Client: The target is Inhibitor of vertebrate lysozyme (Ivy), from unclassified Hyphomicrobiales.

Target sequence: MMRLARSALTGIALCGLVAGGFATSASARAGAYLLDLIKTEPYRGAWTRMLAKEHDVPSWIKDFVVTGDGVNTPAHMVPVGVKAYTLATLCKAHDCADNMLYVIFAPDGSQAYARLVQAGKAPRLFGKPDVQVQSALSGAQ

Starting binder: VERPYLGADPRDREFLEAQEEGSERFFAELRRFARDPGATPERLEELTARMDEEQARLREAFRAR

Folding the sequences together gives this model.
């Protein structure tokens, strides 16, 4: 009777591997402030790597993770193609109209991109975003 | 944690509130683009340019106050 009962592998192990929590993770990011995000992984690493590749980063951006000095808004989920990215903003206190940074994170939080808008200067892109990410960064406002 | 403009003084808040109105319209358009089989990169670039121009006008008007 028990000659093939060795197949106790009722497919349990394989089904567990695809139970990704991506949707749950995306929902948990809505409403978080930029400072809170960049103090935790993977956002901290993504933020740090993005800035490390850029020259002449204003101090109000570069020091923000340490000082917390700046105006930031709750994060929003925004469309980039068919995916939901996490968008957050930072601006220089008392000068937000003239010193604004829009930050976007990939769905897994492993990459960061930004758009810096300063009075009298051309907008500056951080992290080499593609055109769809660039469009989302323009509408962040 | 639910204060929308953490660290903002009244002037910053006024600007950010005005900017948010434009952003809501733009993201509604982006969601339509994501579902529109007729959307093109040229239409996306045009939409983005209009948003950038609107934001520049907003900043200029705010600065003149």
């Amino acid at each position: 009777m028990m000659r093939l009962a060795r197949s106790a592998l009722t497919g349990i192990a394989l089904c567990g591997l695809v139970a990704g929590g991506f949707a749950t993770s995306a929902s948990a990011r809505a409403g978080a402030y930029l400072l809170d995000l960049i103090k935790t992984e993977p956002y901290r690493g993504a933020w740090t790597r993005m800035l490390a590749k850029e020259h002449d980063v204003p101090s109000w951006i570069k020091d923000f993770v340490v000082t917390g000095d700046g105006v930031n808004t709750p994060a929003h989920m925004v469309p980039v193609g068919v995916k939901a990215y996490t968008l957050a903003t930072l601006c220089k206190a008392h000068d937000c109209a003239d010193n604004m940074l829009y930050v976007i994170f990939a769905p897994d939080g492993s990459q960061a991109y930004a758009r810096l808008v300063q009075a009298g200067k051309a907008p500056r892109l951080f992290g080499k975003p593609d055109v769809q990410v660039q469009s989302a960064l323009s509408g962040a406002q | 944690v639910e204060r929308p403009y953490l660290g903002a003084d009244p002037r910053d808040r006024e600007f950010l509130e005005a900017q948010e109105e434009g952003s809501e319209r733009f993201f509604a358009e982006l969601r339509r683009f994501a579902r529109d089989p007729g959307a093109t990169p040229e239409r996306l670039e045009e939409l983005t340019a209009r948003m950038d121009e609107e934001q520049a006008r907003l900043r200029e008007a705010f600065r003149a106050r």

Consultant: All structures and binding effects here are computed estimates that experiments would need to confirm.

Client: The first step edits the binder with p.Arg3Lys + p.Asp12Asn + p.Leu16Met. Arg3's backbone hydrogen-bonds to Ivy's Tyr33, Asp12 to the backbone of Ivy's His94, Asp95 and Cys96, and Leu16 rests against Ivy's Cys91 and Met100. Tell me whether the variant gains or loses affinity.

Consultant: It is predicted to lose a great deal, so the starting design remains the reference. No reliable binding position emerges, and the three edits' effects cannot be separated.

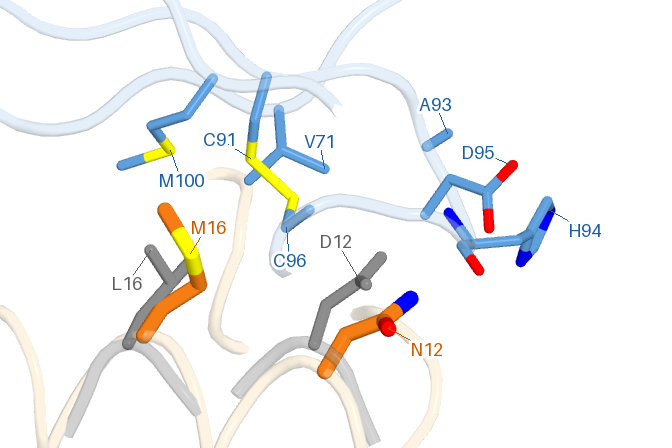
The p.Leu16Met and p.Asp12Asn edits are overlaid on the earlier pose near Ivy's Cys91, His94 and Met100, with old side chains gray, new ones orange and target residues blue. Throughout, dashed lines are the polar contacts of just the one model drawn; the text counts only contacts that most of the models share.

Client: Next is p.Asp9Lys + p.Glu20Asn + p.Ser23Asn + p.Gln55Phe. Asp9 hydrogen-bonds to Ivy's His94, and Ser23 to Ivy's backbone from Gly139 to Gln141. Gln55 lies against that glutamine, which Glu20 grazes. Should this bind worse than the reference?

Consultant: Yes, far worse by prediction, with no dependable placement. Reversing a charge or crowding Ivy's C-terminal end could each contribute.

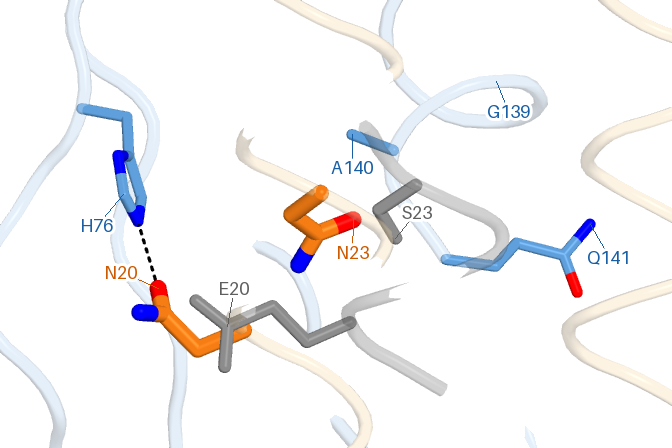
The p.Ser23Asn and p.Glu20Asn edits appear with Ivy's His76 and Gly139 to Gln141.

Client: Take p.Ser23Tyr + p.Phe27Gln + p.Gln55Thr + p.Arg59Phe. Ser23 and Gln55 meet Ivy's Gln141, and Phe27 nestles among Ivy's Val78, Pro79, Leu87, Gly139 and Ala140. Arg59 hydrogen-bonds to Ivy's Tyr102 and Ala97 backbone. Is this a downgrade?

Consultant: Yes, a predicted downgrade, and its position on Ivy is uncertain. Polar glutamine may suit that greasy patch poorly, though any of these edits could be responsible.

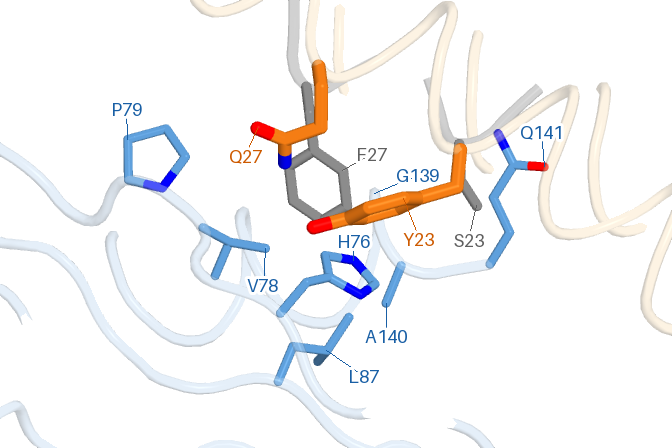
The p.Ser23Tyr and p.Phe27Gln edits are shown with Ivy's Val78, Leu87 and Gln141.

Client: If p.Asp12Asn alone were made, where the aspartate holds Ivy's His94 to Cys96 loop, would you call the result stronger or weaker?

Consultant: Weaker, as modelled, and without a trustworthy pose. Asparagine is similar in size but neutral, and trades an acceptor oxygen for a donor group. That suggests the loop's backbone prefers a carboxylate.

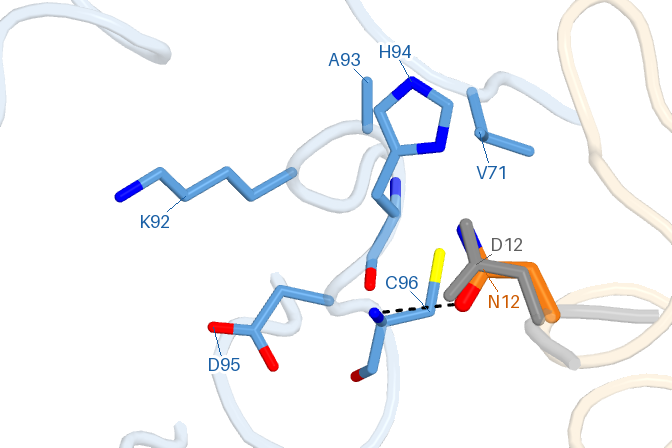
The p.Asp12Asn edit sits beside Ivy's His94, Asp95 and Cys96.

Client: Tyr5, in the binder's opening loop, leans on Ivy's Thr73. Does p.Tyr5Phe gain or lose affinity?

Consultant: Neither; predicted affinity is about unchanged, and the reference stays. Phenylalanine still reaches Ivy's Thr73, so the ring seems sufficient in this setting.

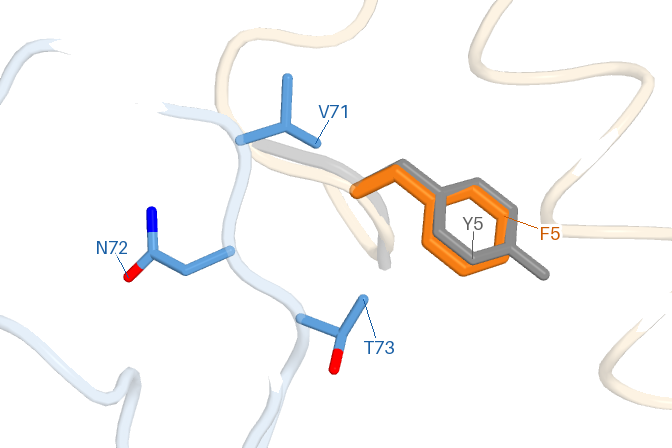
The p.Tyr5Phe edit is drawn with Ivy's Val71, Asn72 and Thr73.

Client: Gln55, on the binder's second helix, rests against Ivy's Gln141. Should p.Gln55His bind worse than the reference?

Consultant: No, it is expected to bind far better, and becomes the reference. His55 keeps that contact and adds hydrogen bonds to the backbone of Ivy's Gly139 and Gln141. Its rigid ring may present polar atoms more precisely than flexible glutamine. Elsewhere, binder Tyr5 gains contact with Ivy's Pro74, while binder Arg3 loses its backbone bond to Ivy's Tyr33.

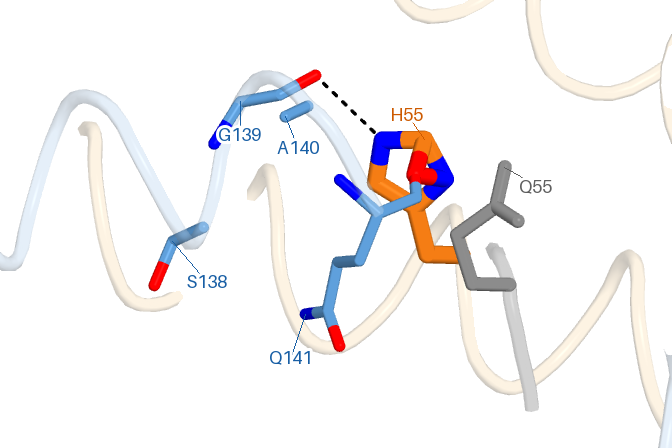
The p.Gln55His edit faces Ivy's Ser138 to Gln141.

Client: Now p.Leu6Ala + p.Phe27Tyr + p.Glu45Ala. Leu6 touches Ivy's Tyr33 and pairs backbones with Ivy's Asn72. Phe27 occupies the patch around Ivy's Leu87, and Glu45 has no lasting contact. Should we consider this a downgrade?

Consultant: Yes, a computed downgrade. Ala6 only skims Ivy and loses the backbone pairing. Tyr27 hydrogen-bonds to the backbone of Ivy's Ala136 and Ala140 but leaves Ivy's Leu87. Either site might account for the loss.

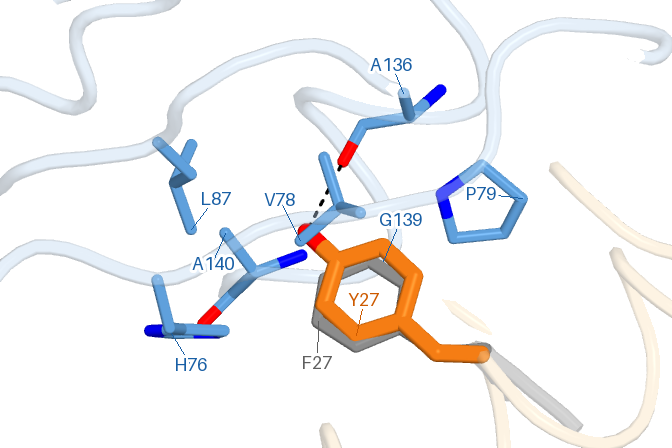
The p.Phe27Tyr edit appears among Ivy's Val78, Leu87, Ala136 and Ala140.

Client: Consider p.Arg3Met + p.Leu6Ala + p.Glu24Leu + p.His55Asn. Arg3 now contacts Ivy's Gly31 and Tyr33, Leu6 holds Ivy's Tyr33 and Asn72, Glu24 brushes Ivy's His76, and His55 bonds to Ivy's C-terminal backbone. Stronger or weaker?

Consultant: Much weaker, the prediction says. Met3 and Leu24 make only glancing contact, Ala6 disengages, and Asn55 meets Ivy's Gln141 without histidine's hydrogen bonds. Loosening two separate regions together probably explains it.

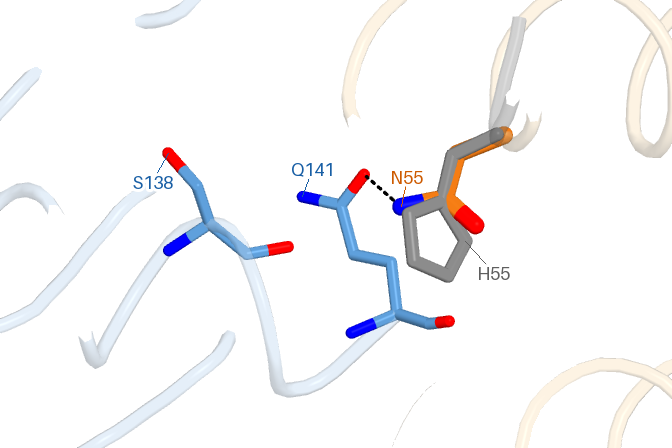
The p.His55Asn edit is shown near Ivy's Ser138 and Gln141, with the old binder overlaid on the new pose.

Client: What about p.Phe27Tyr alone, where the first helix meets Ivy's Val78, Pro79 and Leu87? Does it gain or lose affinity?

Consultant: It loses predicted affinity. Tyr27 again leaves Ivy's Leu87 and bonds to the backbone of Ivy's Ala136 and Ala140. Those bonds may not repay the cost of stripping water from the hydroxyl.

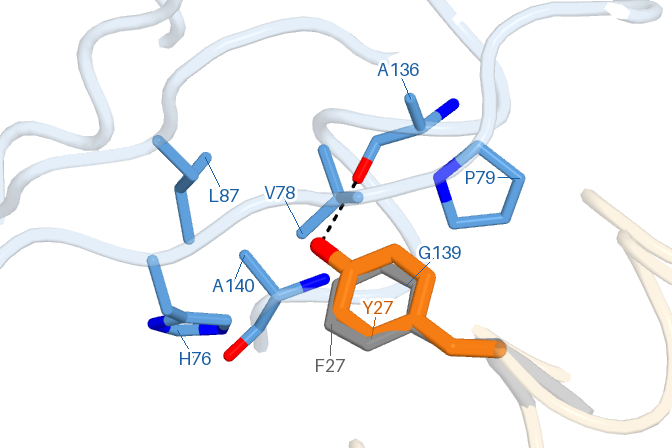
The p.Phe27Tyr edit is pictured with Ivy's Pro79, Leu87, Ala136 and Ala140.

Client: And p.Leu6Ala alone, at the loop contact with Ivy's Tyr33 and Asn72? Should that bind worse?

Consultant: Yes, far worse as computed, a larger drop than when p.Phe27Tyr + p.Glu45Ala accompany it. Ala6 merely grazes those residues, and the backbone bond disappears. Leucine's bulk may help seat the loop in this reference.

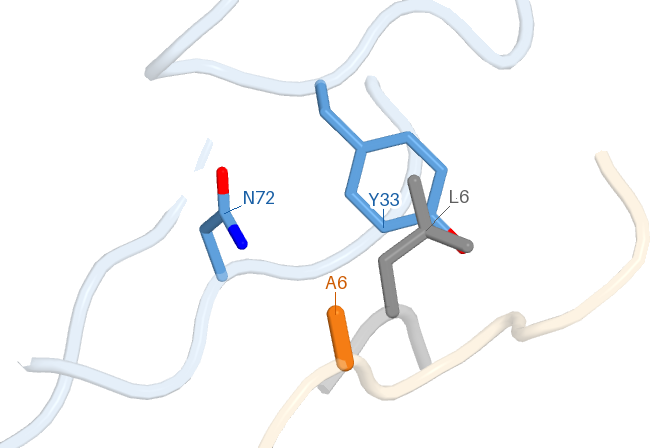
The p.Leu6Ala edit lies beside Ivy's Tyr33 and Asn72.

Client: Met51, on the binder's second helix, lies along Ivy's Ser135, Ser138 and Gly139. Is p.Met51Phe a downgrade?

Consultant: Yes, a large predicted downgrade. Phe51 retains only a faint touch on Ivy's Gly139, and binder Ser23 loses its hydrogen bond there. With these neighbors, a stiff ring apparently settles less readily than flexible methionine.

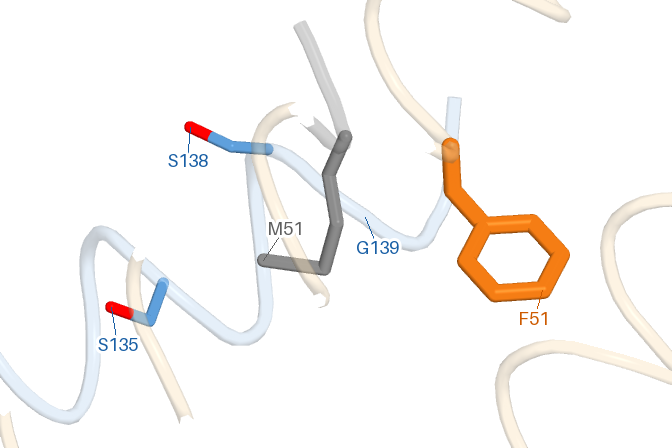
The p.Met51Phe edit faces Ivy's Ser135, Ser138 and Gly139.

Client: Binder Tyr5 now touches both Thr73 and Pro74 on Ivy. Would p.Tyr5Phe make this reference stronger or weaker?

Consultant: Much weaker, by prediction. Phe5 keeps Ivy's Thr73 but not Pro74, and binder Phe27 slips off Ivy's Pro79. These small shifts hardly explain so large a loss, but an edit that is neutral in one design need not be in another.

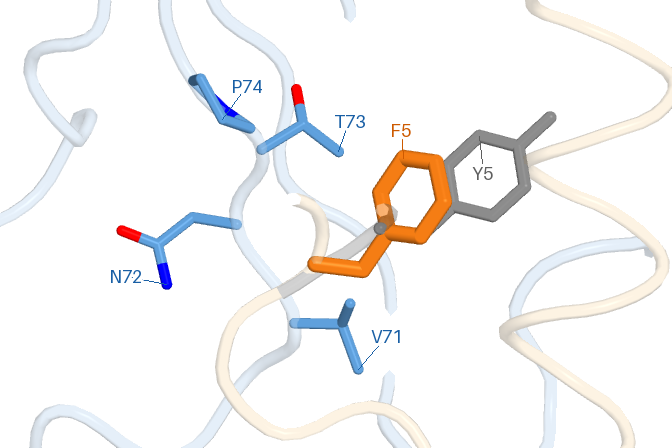
The p.Tyr5Phe edit is shown with Ivy's Thr73 and Pro74.

Client: Leu16, on the binder's first helix, sits against Ivy's Thr73, Cys91 and Met100. Tell me whether p.Leu16Ser gains or loses affinity.

Consultant: Computed affinity falls sharply, and the binder cannot be placed with confidence. Small, polar serine probably leaves that largely hydrophobic spot unfilled.

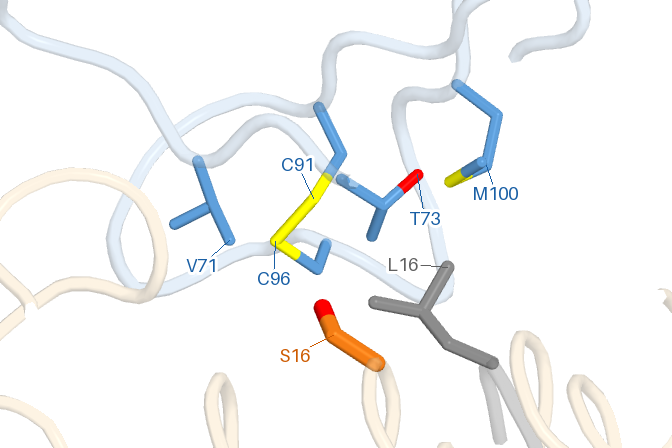
The p.Leu16Ser edit appears near Ivy's Thr73, Cys91 and Met100.

Client: This step is p.Leu6Ala + p.Gly22Asn + p.Phe26Arg + p.Met51Phe. Leu6 holds Ivy's Tyr33 and Asn72, Gly22 has no consistent partner, and Phe26 and Met51 both touch Ivy's Gly139. Should it bind worse than the reference?

Consultant: No, it is predicted to bind better, and all four edits carry forward. Ala6 keeps both of leucine's contacts, Asn22 brushes Ivy's Gln141, Arg26 meets Ivy's Gly139, and Phe51 settles on Ivy's Ser138 and Gly139. Binder His55 also gains a hydrogen bond to Ivy's Tyr102. Two of these edits fare badly alone, so the changes seem to cooperate. Replacing Phe26 might make room for Phe51, but no variant isolates that.

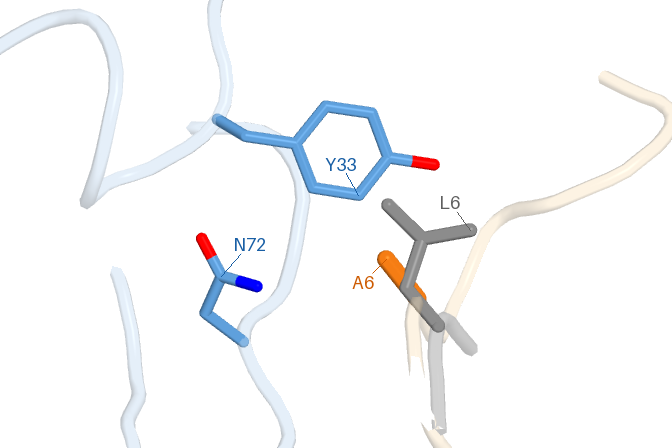
The p.Leu6Ala edit is drawn against Ivy's Tyr33 and Asn72.

Client: Binder Phe27 now contacts Ivy's Val78, Leu87, Ala136, Gly139 and Ala140. Is p.Phe27Tyr a downgrade here?

Consultant: Yes, a modelled downgrade. Tyr27 keeps all those contacts and adds its backbone hydrogen bonds, so losing Ivy's Leu87 cannot be the general explanation. The cost of burying a hydroxyl remains plausible.

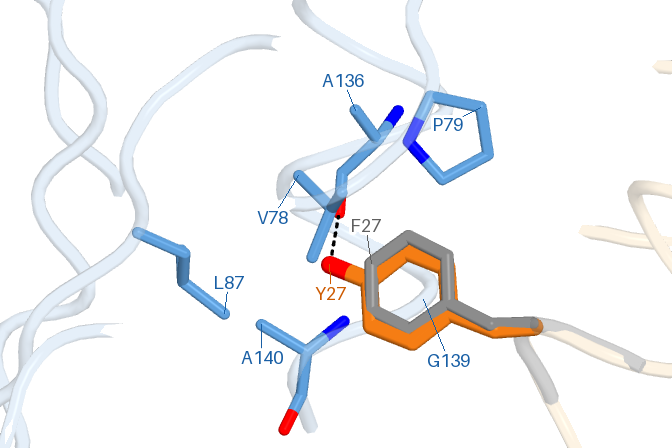
The p.Phe27Tyr edit sits among Ivy's Val78, Leu87, Ala136 and Ala140.

Client: Next comes p.Leu16Phe + p.Asp52Ser + p.Arg63Tyr. Leu16 touches Ivy's Cys91 and Met100, Asp52 forms a salt bridge with Ivy's Arg115, and Arg63 lies against Ivy's Asp98. Would you call the result stronger or weaker?

Consultant: Far weaker in prediction, with no credible pose. Phenylalanine may overfill leucine's spot, and the other edits remove charges that complement Ivy's. Their shares of the loss are unknown.

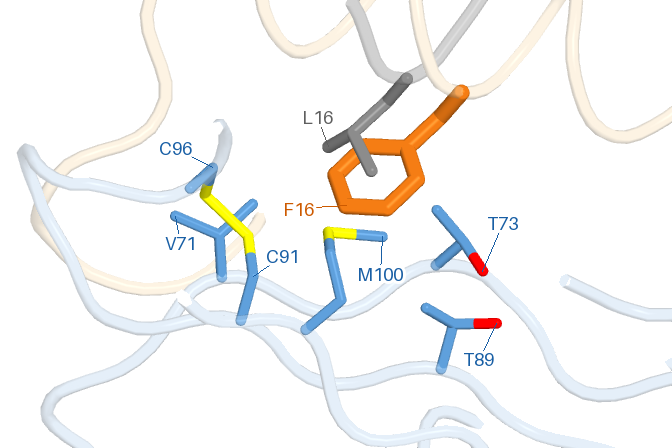
The p.Leu16Phe edit is pictured near Ivy's Cys91, Cys96 and Met100.

Client: Take p.Phe27Tyr + p.Glu45Ala + p.Phe51Trp. Phe27 occupies the patch around Ivy's Val78 and Leu87, Glu45 still lacks a steady partner, and Phe51 covers Ivy's Ser138 and Gly139. Does this gain or lose affinity?

Consultant: It gains predicted affinity and becomes the reference. Trp51 covers the same residues, and Ala45 stays unengaged. Tyr27 trades Ivy's Leu87 for Pro79 and bonds to the backbone of Ivy's Ala136 and Ala140, while binder Ala6 loses its pairing with Ivy's Asn72. Tryptophan's broader face or alanine's preference for helices might offset the hydroxyl's cost, but the credit belongs to the combination.

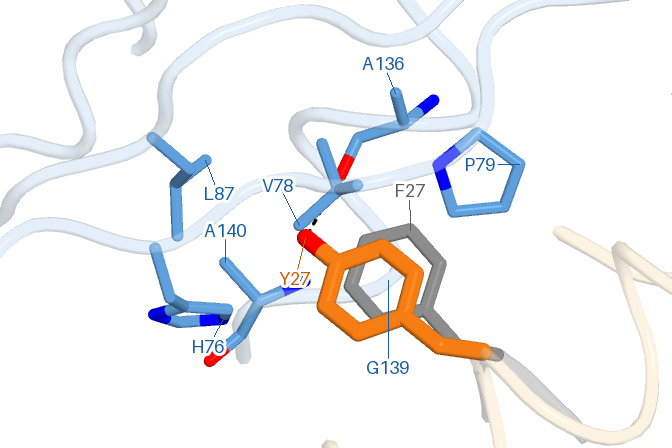
The p.Phe27Tyr edit appears with Ivy's Val78, Pro79, Ala136 and Ala140.

Client: Thr48, on the binder's second helix, rests on Ivy's Ser135 and Ser138. Should p.Thr48Ser bind worse?

Consultant: No, it is expected to bind about the same, and the reference stays. Ser48 hydrogen-bonds to Ivy's Ser135, and binder Leu44 picks up Ivy's Val131 and Gln132, perhaps balancing the lost packing.

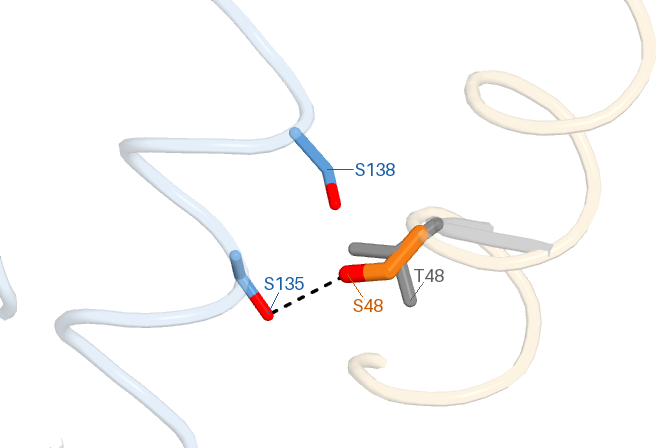
The p.Thr48Ser edit faces Ivy's Ser135 and Ser138.

Client: Which design is best overall?

Consultant: The one carrying p.Leu6Ala + p.Gly22Asn + p.Phe26Arg + p.Phe27Tyr + p.Glu45Ala + p.Met51Trp + p.Gln55His. It is predicted to bind far better than the start, with a confidently modelled interface.

Its sequence: VERPYAGADPRDREFLEAQEENSERRYAELRRFARDPGATPERLAELTARWDEEHARLREAFRAR

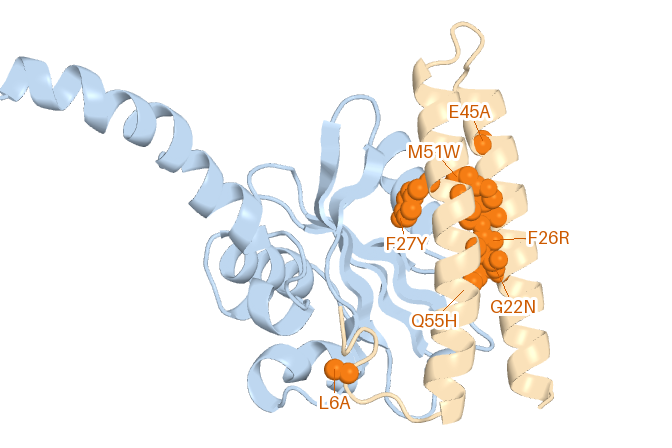
The whole final complex shows Ivy in pale blue and the binder in pale orange, with side chains that differ from the start as orange spheres.

Client: So what does Ivy want from a binder?

Consultant: The predictions favor histidine at binder position 55, beside Ivy's Tyr102 and Gln141, the only single edit here to bring a gain. They also favor aspartate at 12 for the backbone of Ivy's His94 to Cys96 loop, and leucine at 16 against Ivy's Cys91 and Met100. Binder Asp52 and Arg63 pair with Ivy's Arg115 and Asp98 and seem worth keeping, though neither is changed alone.

Along Ivy's C-terminal helix, the favored design places aromatic rings at binder positions 27 and 51, with conditions. Phenylalanine beats tyrosine at 27 in direct comparisons, and rings at 51 succeed only alongside other edits.

The predictions argue against neutralizing binder Asp12, putting a small polar residue at 16, or trimming the binder's Tyr5 or Leu6 in isolation once His55 is present. They also favor judging edits in context: extra hydrogen bonds need not help, and an edit that loses alone can belong to a better combination.